Scientist: How does an antibody grip a surface where greasy side chains lie among lysines and glutamates? Our target, a plasmid stabilization system protein, presents that mixture along its helices and an adjoining strand.

The target sequence is MSRTILLEKHALKFLEKLDKDTACRIVEKLERLENDSIPPDARKLISLKQSSYRIRVGDYRILYRIEKDSIVVFSINKRSVVYKR

The starting antibody is VH: QVQLKESGPGLVAPSQSLSITCTVSGLLSRLHLINWVRQPPGKGLEWLGMILGKVIQLYNSTLKSRLSISKDNSKSQIFLKMNSLQTIDDARYYCVRSDLSKTYLEYWGQGTLVTVSA VL: QAVVTQESALTTSPGETVTLTCRSSTGAVDDDDDANWVQEKPDHLFTGLIGATSNRIPGVPARFSGSLIGDKAALTITGAQTEDEAIYFCALNLFSDQVFGGGTKLTVL

Predicted complex (target, then binder):
């Protein structure tokens, strides 16, 4: 049930560039995945082969996949959908 | 103010596992990382991995199959486990606090020497 | 597989400015490589100096500065002091790893 949370380097690099309050909120959200790997706000990413999900913190999207012994966070980025130009 | 102290076995037989404890005094925030770094005798430094907050981890890609980092929040302790030791793993092992927002290797423990007997 | 290269040794004198460099085998060093500089004194006393290329860690003397010079990260000591005699390591974030250089032994005479 409990899984290790692994953070891929690109996701770590993105976190390092955020202001402290935003980074803290994202880390808190990630830590909750240890006990609840598919929280109510998670959306399944159907186009990906592995059990992959998206969660959000404010304007940021967090993409992760669930493996046997781990949750792998492979992307953190800012939602860009507002730019329809 | 922040102090880190490593405690390990000193001598380990070949093919056995290593377990080192990092005890941290002082305040740790959710944005602090505890890194593990080693220095083989007469050589430079090698980063092994880190833990961010409670459970978020990243490992040296060449060593990750042999490494495990964990944390006991109730005792302010971080653990390094390494399997299948050989003499190439002789080193002084350090825990190092860094800050996610600045990526500093700011506070170093004194290190603990591990020798794989042969 | 990536290699970080530093001068093996440099000699300076009190009051002089000395620059240590840090080069990557993967290409030019830039801000995304997050260069870190660490000082080692006897016996195994490690102290962080610089993170994120140029951010001086609080409490580190102002004579220490970090920058990018050409294709390399650099640590500059402006007005070296005798207590600056030490070994200096740089580390770069390359690919998914943090990679240390071999260290520069600085002698202050």
């Amino acid at each position: 049930m409990s899984r290790t949370i692994l953070l891929e380097k690109h996701a770590l690099k993105f976190l390092e560039k955020l202001d402290k309050d935003t980074a803290c909120r994202i880390v808190e959200k990630l830590e909750r995945l240890e006990n609840d790997s598919i929280p109510p706000d998670a959306r399944k990413l159907i186009s990906l082969k592995q059990s992959s999900y998206r969660i959000r913190v404010g304007d940021y999207r967090i993409l992760y996949r669930i493996e046997k012994d781990s949750i792998v966070v492979f992307s953190i980025n800012k939602r860009s959908v507002v730019y329809k130009r | 103010q922040v102090q880190l102290k490593e405690s390990g076995p000193g001598l380990v037989a070949p093919s056995q596992s290593l377990s080192i404890t990092c005890t941290v005094s002082g305040l740790l925030s959710r944005l602090h990382l505890i890194n593990w770094v080693r220095q083989p005798p007469g050589k430079g430094l090698e980063w092994l991995g880190m833990i961010l907050g409670k459970v978020i981890q990243l490992y040296n890609s060449t060593l990750k199959s042999r490494l495990s980092i964990s944390k006991d929040n109730s005792k302010s302790q971080i653990f390094l486990k390494m399997n299948s030791l050989q003499t190439i793993d002789d080193a002084r092992y350090y825990c190092v606090r860094s800050d996610l927002s600045k990526t500093y290797l700011e506070y170093w423990g004194q290190g603990t020497l591990v020798t794989v007997s042969a | 597989q990536a290699v970080v290269t530093q001068e093996s040794a440099l000699t300076t004198s009190p009051g002089e400015t000395v620059t240590l460099t840090c080069r990557s085998s993967t290409g030019a060093v830039d801000d995304d490589d997050d260069a870190n500089w660490v000082q080692e004194k006897p016996d195994h006393l490690f102290t962080g100096l610089i993170g994120a290329t140029s951010n001086r860690i609080p409490g580190v003397p102002a004579r220490f500065s970090g920058s990018l010079i050409g294709d390399k990260a650099a640590l500059t000591i402006t007005g070296a002091q005798t207590e600056d005699e030490a070994i200096y390591f740089c580390a770069l974030n390359l690919f998914s790893d943090q990679v240390f250089g071999g260290g520069t032994k600085l002698t202050v005479l």

Colleague: It has to cover the nonpolar patches while leaving the charges partnered or in water. Every structure and outcome here is computed, and no binding has been measured. Numbering is sequential along each chain; antibody residues carry VH or VL, and the rest are the target's. The best design so far is the parent.

Scientist: What happens with VH isoleucine 56 to proline and VH serine 101 to aspartate?

Colleague: Predicted binding is much weaker, with no reliable placement on the target. In the parent, VH Ile56 nestles among Ile5, Leu7, Val27 and Leu30, and VH Ser101 meets Lys20. Proline might distort the neighboring backbone pairing, but either change could be responsible.

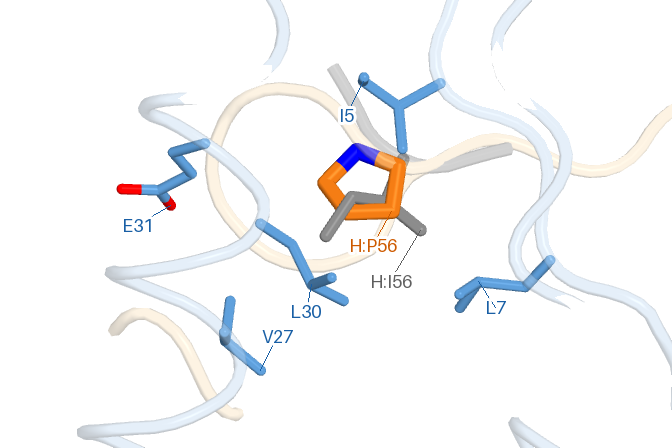
VH isoleucine 56 to proline near Ile5, Leu7, Val27 and Leu30, with the old side chain gray, the new orange and target residues blue. The close-ups each come from a single predicted structure, whose polar contacts are dashed; only those that persist from model to model count as bonds in the text.

Scientist: And VH leucine 31 to lysine with VH glycine 53 to leucine?

Colleague: This comes out far behind in the prediction, again without a dependable pose. VH Leu31 covers Lys20, Ala23 and Cys24, where a positive charge seems unwelcome. VH Gly53 skims Glu31, so leucine there may lack room.

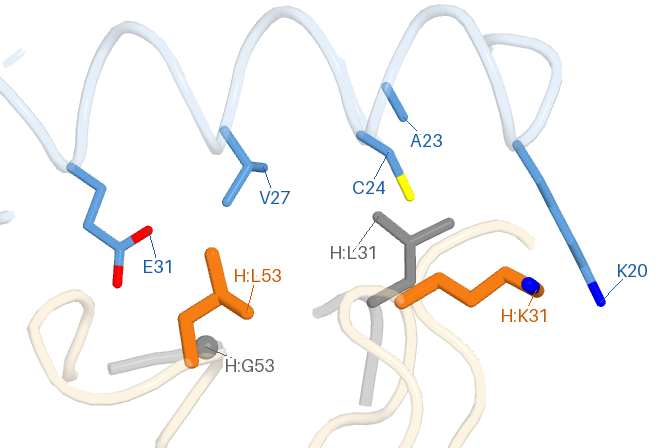
VH leucine 31 to lysine and glycine 53 to leucine, near Lys20, Cys24 and Glu31.

Scientist: Suppose we take VH leucine 31 to phenylalanine and VL aspartate 33 to glutamate?

Colleague: Predicted affinity falls sharply. The ring meets the same three residues, and VL position 33 still only grazes Lys13. VH Arg30 stops resting against Glu31, but the contacts hardly explain so large a drop.

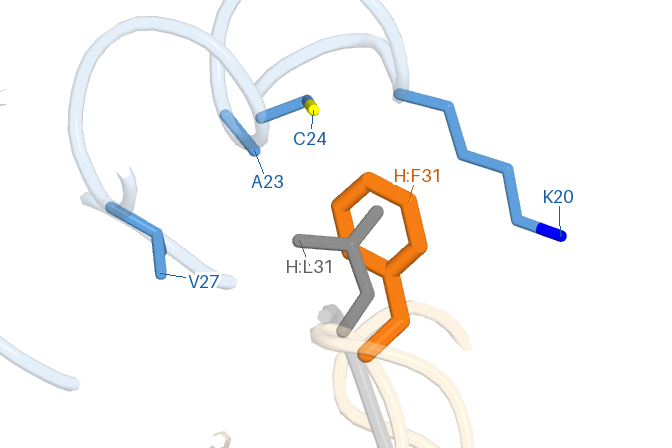
VH leucine 31 to phenylalanine beside Lys20, Ala23 and Cys24.

Scientist: What about VH valine 55 to alanine with VH isoleucine 56 to valine?

Colleague: That is expected to be a much weaker binder. Alanine gives up most of the contact with Ile5, Glu31 and Glu34, VH Val56 no longer reaches Val27 or Leu30, and VH Arg30 loses its salt bridge to Glu28. The combined losses may be too much.

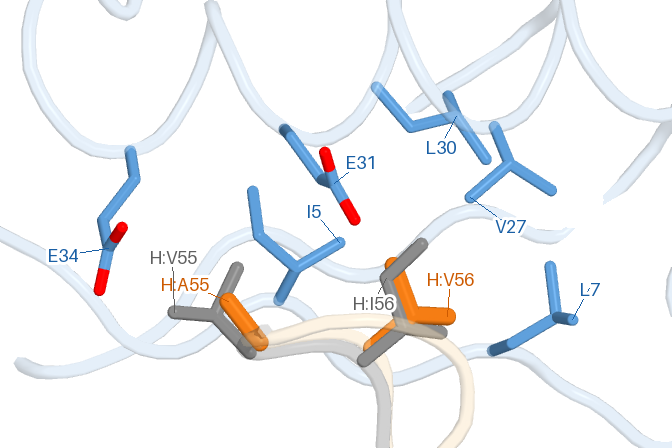
VH valine 55 to alanine and isoleucine 56 to valine, near Ile5, Val27, Leu30 and Glu34.

Scientist: How about VH leucine 31 to glycine and VH leucine 100 to serine?

Colleague: Predicted binding is far weaker, and no convincing pose emerges. VH Leu100 lies against Leu15 and Glu16 in the parent, so this probably strips two nonpolar supports at once.

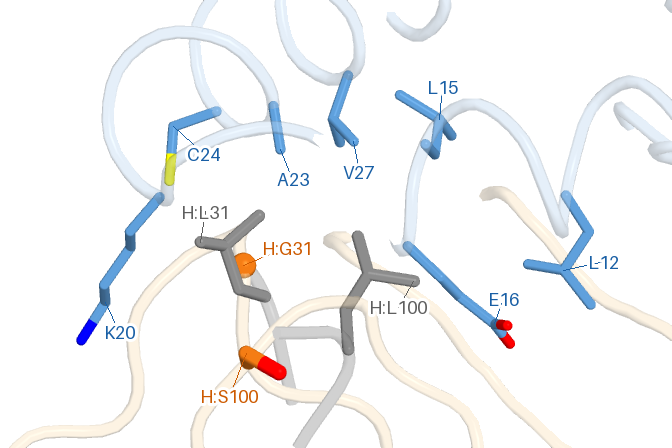
VH leucine 31 to glycine and leucine 100 to serine, near Leu15, Glu16, Ala23 and Cys24.

Scientist: And VH valine 55 to serine with VL serine 96 to glutamate?

Colleague: The design comes out ahead in the prediction and becomes the parent. VH Ser55 trades valine's packing for a hydrogen bond to Glu34, plausibly suiting this acidic edge. VL position 96 still only brushes Lys9. Elsewhere, VL Asn93 gains a hydrogen bond to Lys9 and VH Ile56 reaches Glu31, while VH Gln57 leaves Thr4.

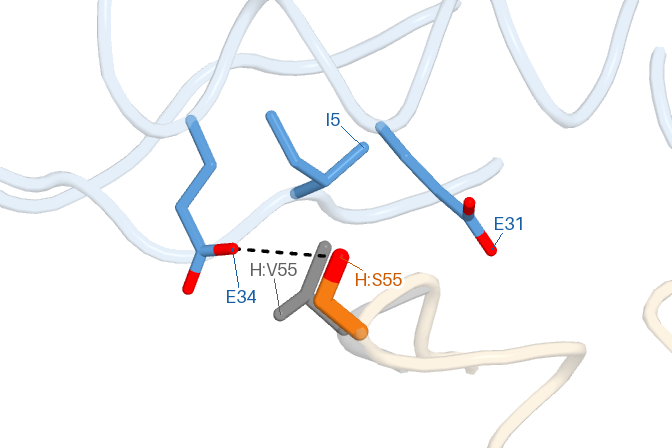
VH valine 55 to serine beside Ile5, Glu31 and Glu34.

Scientist: What of VH leucine 58 to serine and VH threonine 103 to tryptophan?

Colleague: Predicted affinity falls steeply. Serine abandons leucine's contact with Lys9 and just grazes Leu7. Tryptophan keeps Glu16 and adds Leu12, so either its bulk fits poorly or the lost leucine outweighs it.

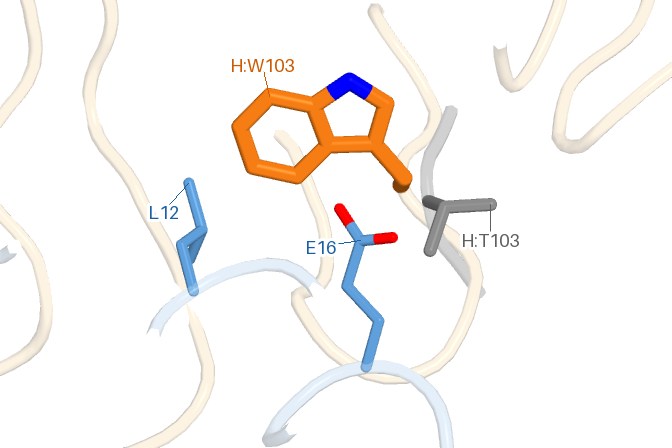
VH threonine 103 to tryptophan beside Leu12 and Glu16.

Scientist: What if we take VH serine 101 to leucine and VH threonine 103 to arginine?

Colleague: Predicted binding is stronger, and both changes carry forward. In this parent the serine has no steady contact, whereas leucine lies against Glu16 and Lys20, presumably along their carbon stems. Arginine keeps the contact with Glu16 and offers an opposite charge, though no salt bridge appears.

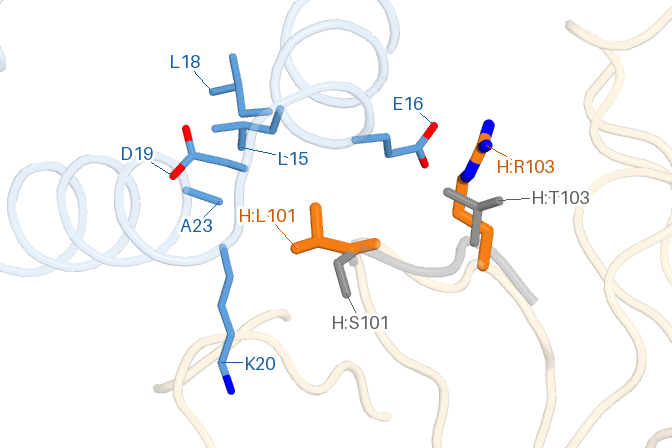
VH serine 101 to leucine and threonine 103 to arginine, near Glu16 and Lys20.

Scientist: Then VH glutamine 57 to lysine with VL phenylalanine 95 to glycine?

Colleague: The prediction is about level, so the parent stays. VH position 57 hydrogen-bonds to Ile5 and Leu7 backbone to backbone, which lysine preserves while adding contact with Thr4. VL position 95 only skims Lys9 either way.

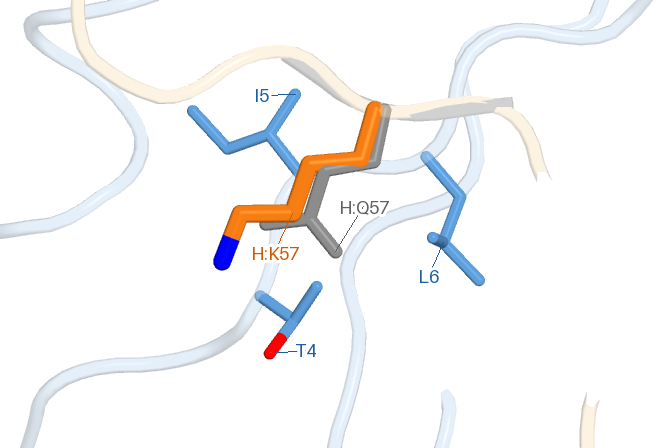
VH glutamine 57 to lysine beside Thr4, Ile5 and Leu6.

Scientist: And VH leucine 58 to methionine with VL asparagine 93 to aspartate?

Colleague: Predicted affinity rises, making this the parent. Flexible methionine settles against Leu7, Lys9 and Leu12, which leucine only brushes in the previous parent. Aspartate swaps the hydrogen bond to Lys9 for a salt bridge with Lys13, despite nearby Glu16. Either may help, offsetting the lost contacts of VH Met50 with Leu12 and VH Arg30 with Glu31.

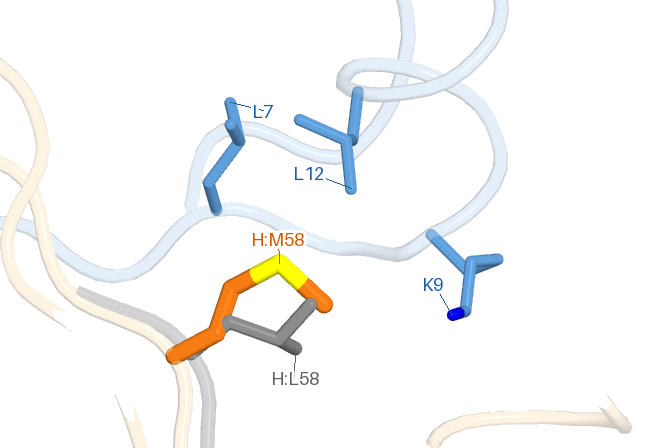
VH leucine 58 to methionine among Leu7, Lys9 and Leu12.

Scientist: How does VL glutamate 96 to tryptophan fare with VL aspartate 97 to glutamate?

Colleague: It comes out far behind in the prediction. Both parent residues make backbone-involving hydrogen bonds with Lys9, and both bonds vanish. Tryptophan leans on Glu8 and Lys9 while VL Glu97 has no steady partner, suggesting that bulk cannot replace those bonds.

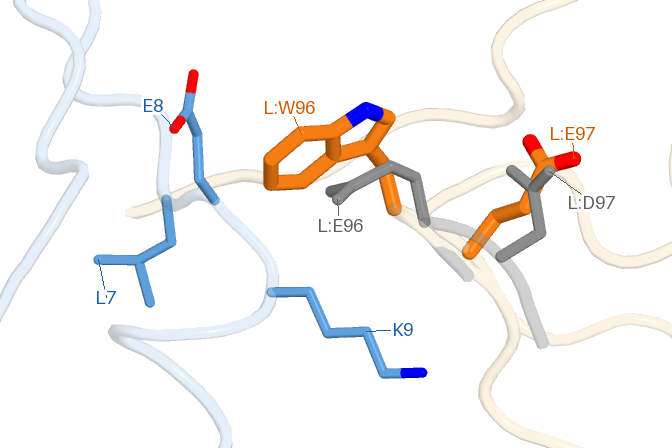
VL glutamate 96 to tryptophan and aspartate 97 to glutamate, near Glu8 and Lys9.

Scientist: What about VH leucine 101 to tryptophan and VL aspartate 93 to tryptophan?

Colleague: Predicted binding is essentially unchanged, and neither is kept. VH Trp101 retains Lys20 and trades Glu16 for a hydrogen bond to the Leu18 backbone. VL Trp93 gives up its salt bridge but covers Leu12 and Lys13 and bonds to Lys9. VH Arg103 gains a salt bridge to Glu16, while VL Asp32 loses its bond to Lys13. The exchanges seem to cancel.

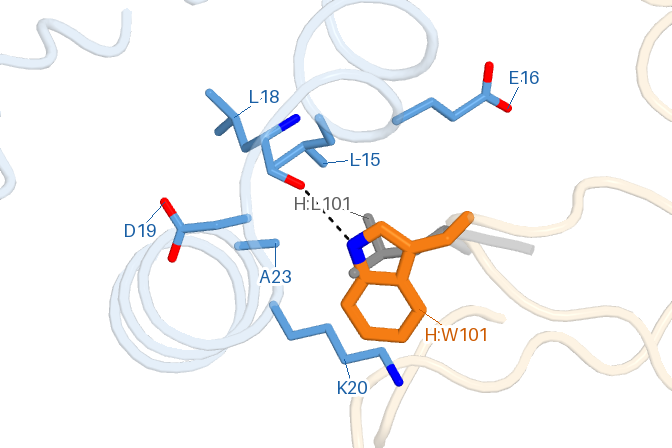
VH leucine 101 to tryptophan near Glu16, Leu18 and Lys20.

Scientist: And VH leucine 31 to valine with VL aspartate 34 to isoleucine?

Colleague: This is expected to be a weaker binder. Valine falls short of Cys24, isoleucine forfeits a salt bridge to Lys13, and VL Glu96 loses its bond to Lys9. Removing a like charge near Glu16 and gaining a VH Arg103 salt bridge there apparently cannot compensate.

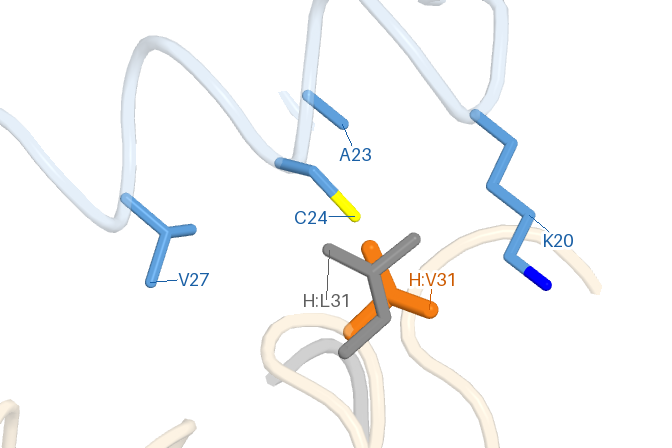
VH leucine 31 to valine beside Lys20, Ala23 and Cys24.

Scientist: What comes of VH arginine 30 to valine and VH serine 55 to asparagine?

Colleague: Predicted affinity holds about steady, leaving the parent in place. Valine keeps Cys24 and Val27 but loses Glu28 and the salt bridge to Glu31. Asparagine, replacing a serine now only lightly engaged, hydrogen-bonds to Glu34 and the Glu31 backbone, perhaps making up the difference.

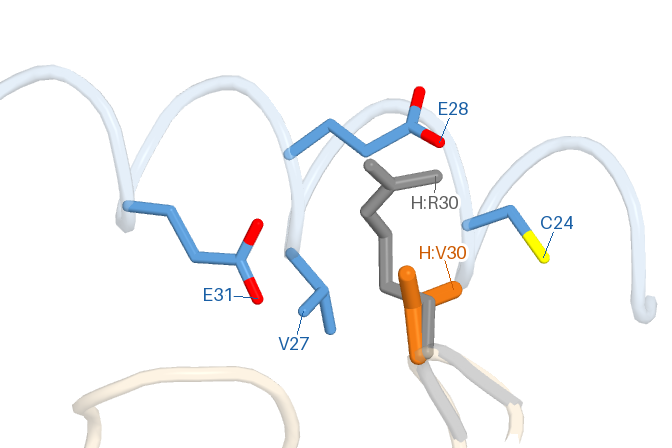
VH arginine 30 to valine near Cys24, Val27, Glu28 and Glu31.

Scientist: And VH isoleucine 56 to threonine with VL phenylalanine 95 to methionine?

Colleague: It roughly ties in the prediction and is not adopted. Threonine keeps Ile5 and Leu7 but loses Val27, Leu30 and Glu31, so shortening this side chain may not alone explain the earlier drop with valine. Methionine merely grazes Lys9, as phenylalanine does.

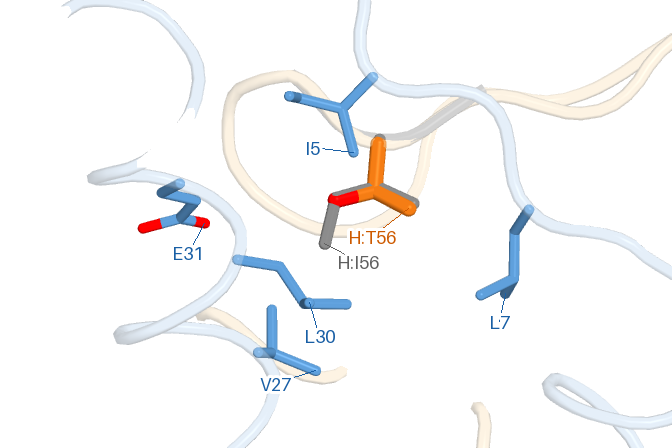
VH isoleucine 56 to threonine near Ile5, Leu7, Val27 and Leu30.

Scientist: What about VL aspartate 32 to isoleucine, again with VL phenylalanine 95 to methionine?

Colleague: Predicted binding is much the same, so the parent stands. VL position 32 bonds to Lys13 through its backbone, which isoleucine can also do. Methionine stays peripheral, and as in the previous design, VL Glu96 loses its bond to Lys9 at no evident cost.

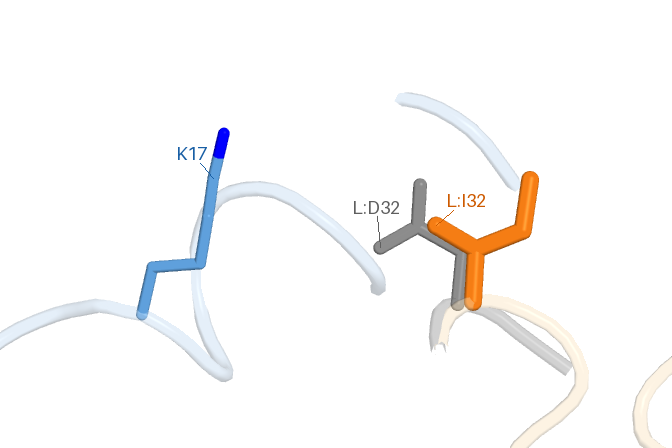
VL aspartate 32 to isoleucine near Lys17.

Scientist: Which design is best overall?

Colleague: The one carrying VH Ser55, Met58, Leu101 and Arg103 with VL Asp93 and Glu96. It comes out far ahead of the start in the prediction, with a confidently modelled interface.

Its sequence is VH: QVQLKESGPGLVAPSQSLSITCTVSGLLSRLHLINWVRQPPGKGLEWLGMILGKSIQMYNSTLKSRLSISKDNSKSQIFLKMNSLQTIDDARYYCVRSDLLKRYLEYWGQGTLVTVSA VL: QAVVTQESALTTSPGETVTLTCRSSTGAVDDDDDANWVQEKPDHLFTGLIGATSNRIPGVPARFSGSLIGDKAALTITGAQTEDEAIYFCALDLFEDQVFGGGTKLTVL

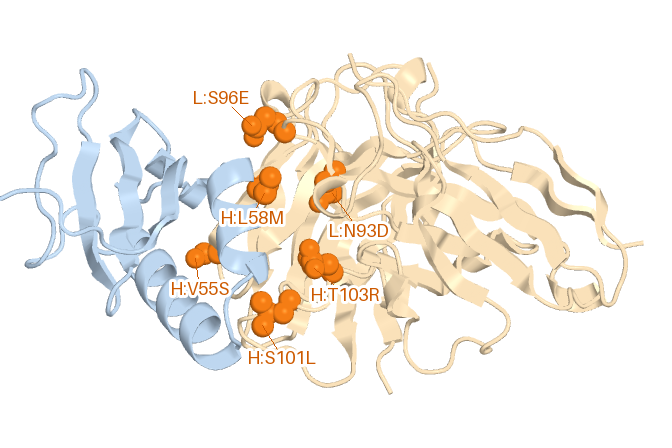
The whole final complex, with the target pale blue, the antibody pale orange and side chains that differ from the start as orange spheres.

Scientist: So what does this target want?

Colleague: The changes come in pairs, so individual credit is uncertain. The predictions favor nonpolar side chains at VH 31 against Ala23 and Cys24, VH 58 against Leu7 and Leu12, and VH 100 and 101 along Leu15, Glu16 and Lys20. VH 56 covers Ile5 and Leu7, with isoleucine or threonine, beside the backbone pairing at VH 57.

They also favor a small polar residue at VH 55 near Glu34, arginine at VH 103 near Glu16, and acidic VL residues at 34, 93, 96 and 97 facing Lys9 and Lys13. VH 57 and VL 32 and 95 appear tolerant. The changes to avoid, on these predictions, are replacing VH Leu31, putting proline at VH 56, shrinking VH 58 or 100 to serine, and disturbing VL 96 and 97 together.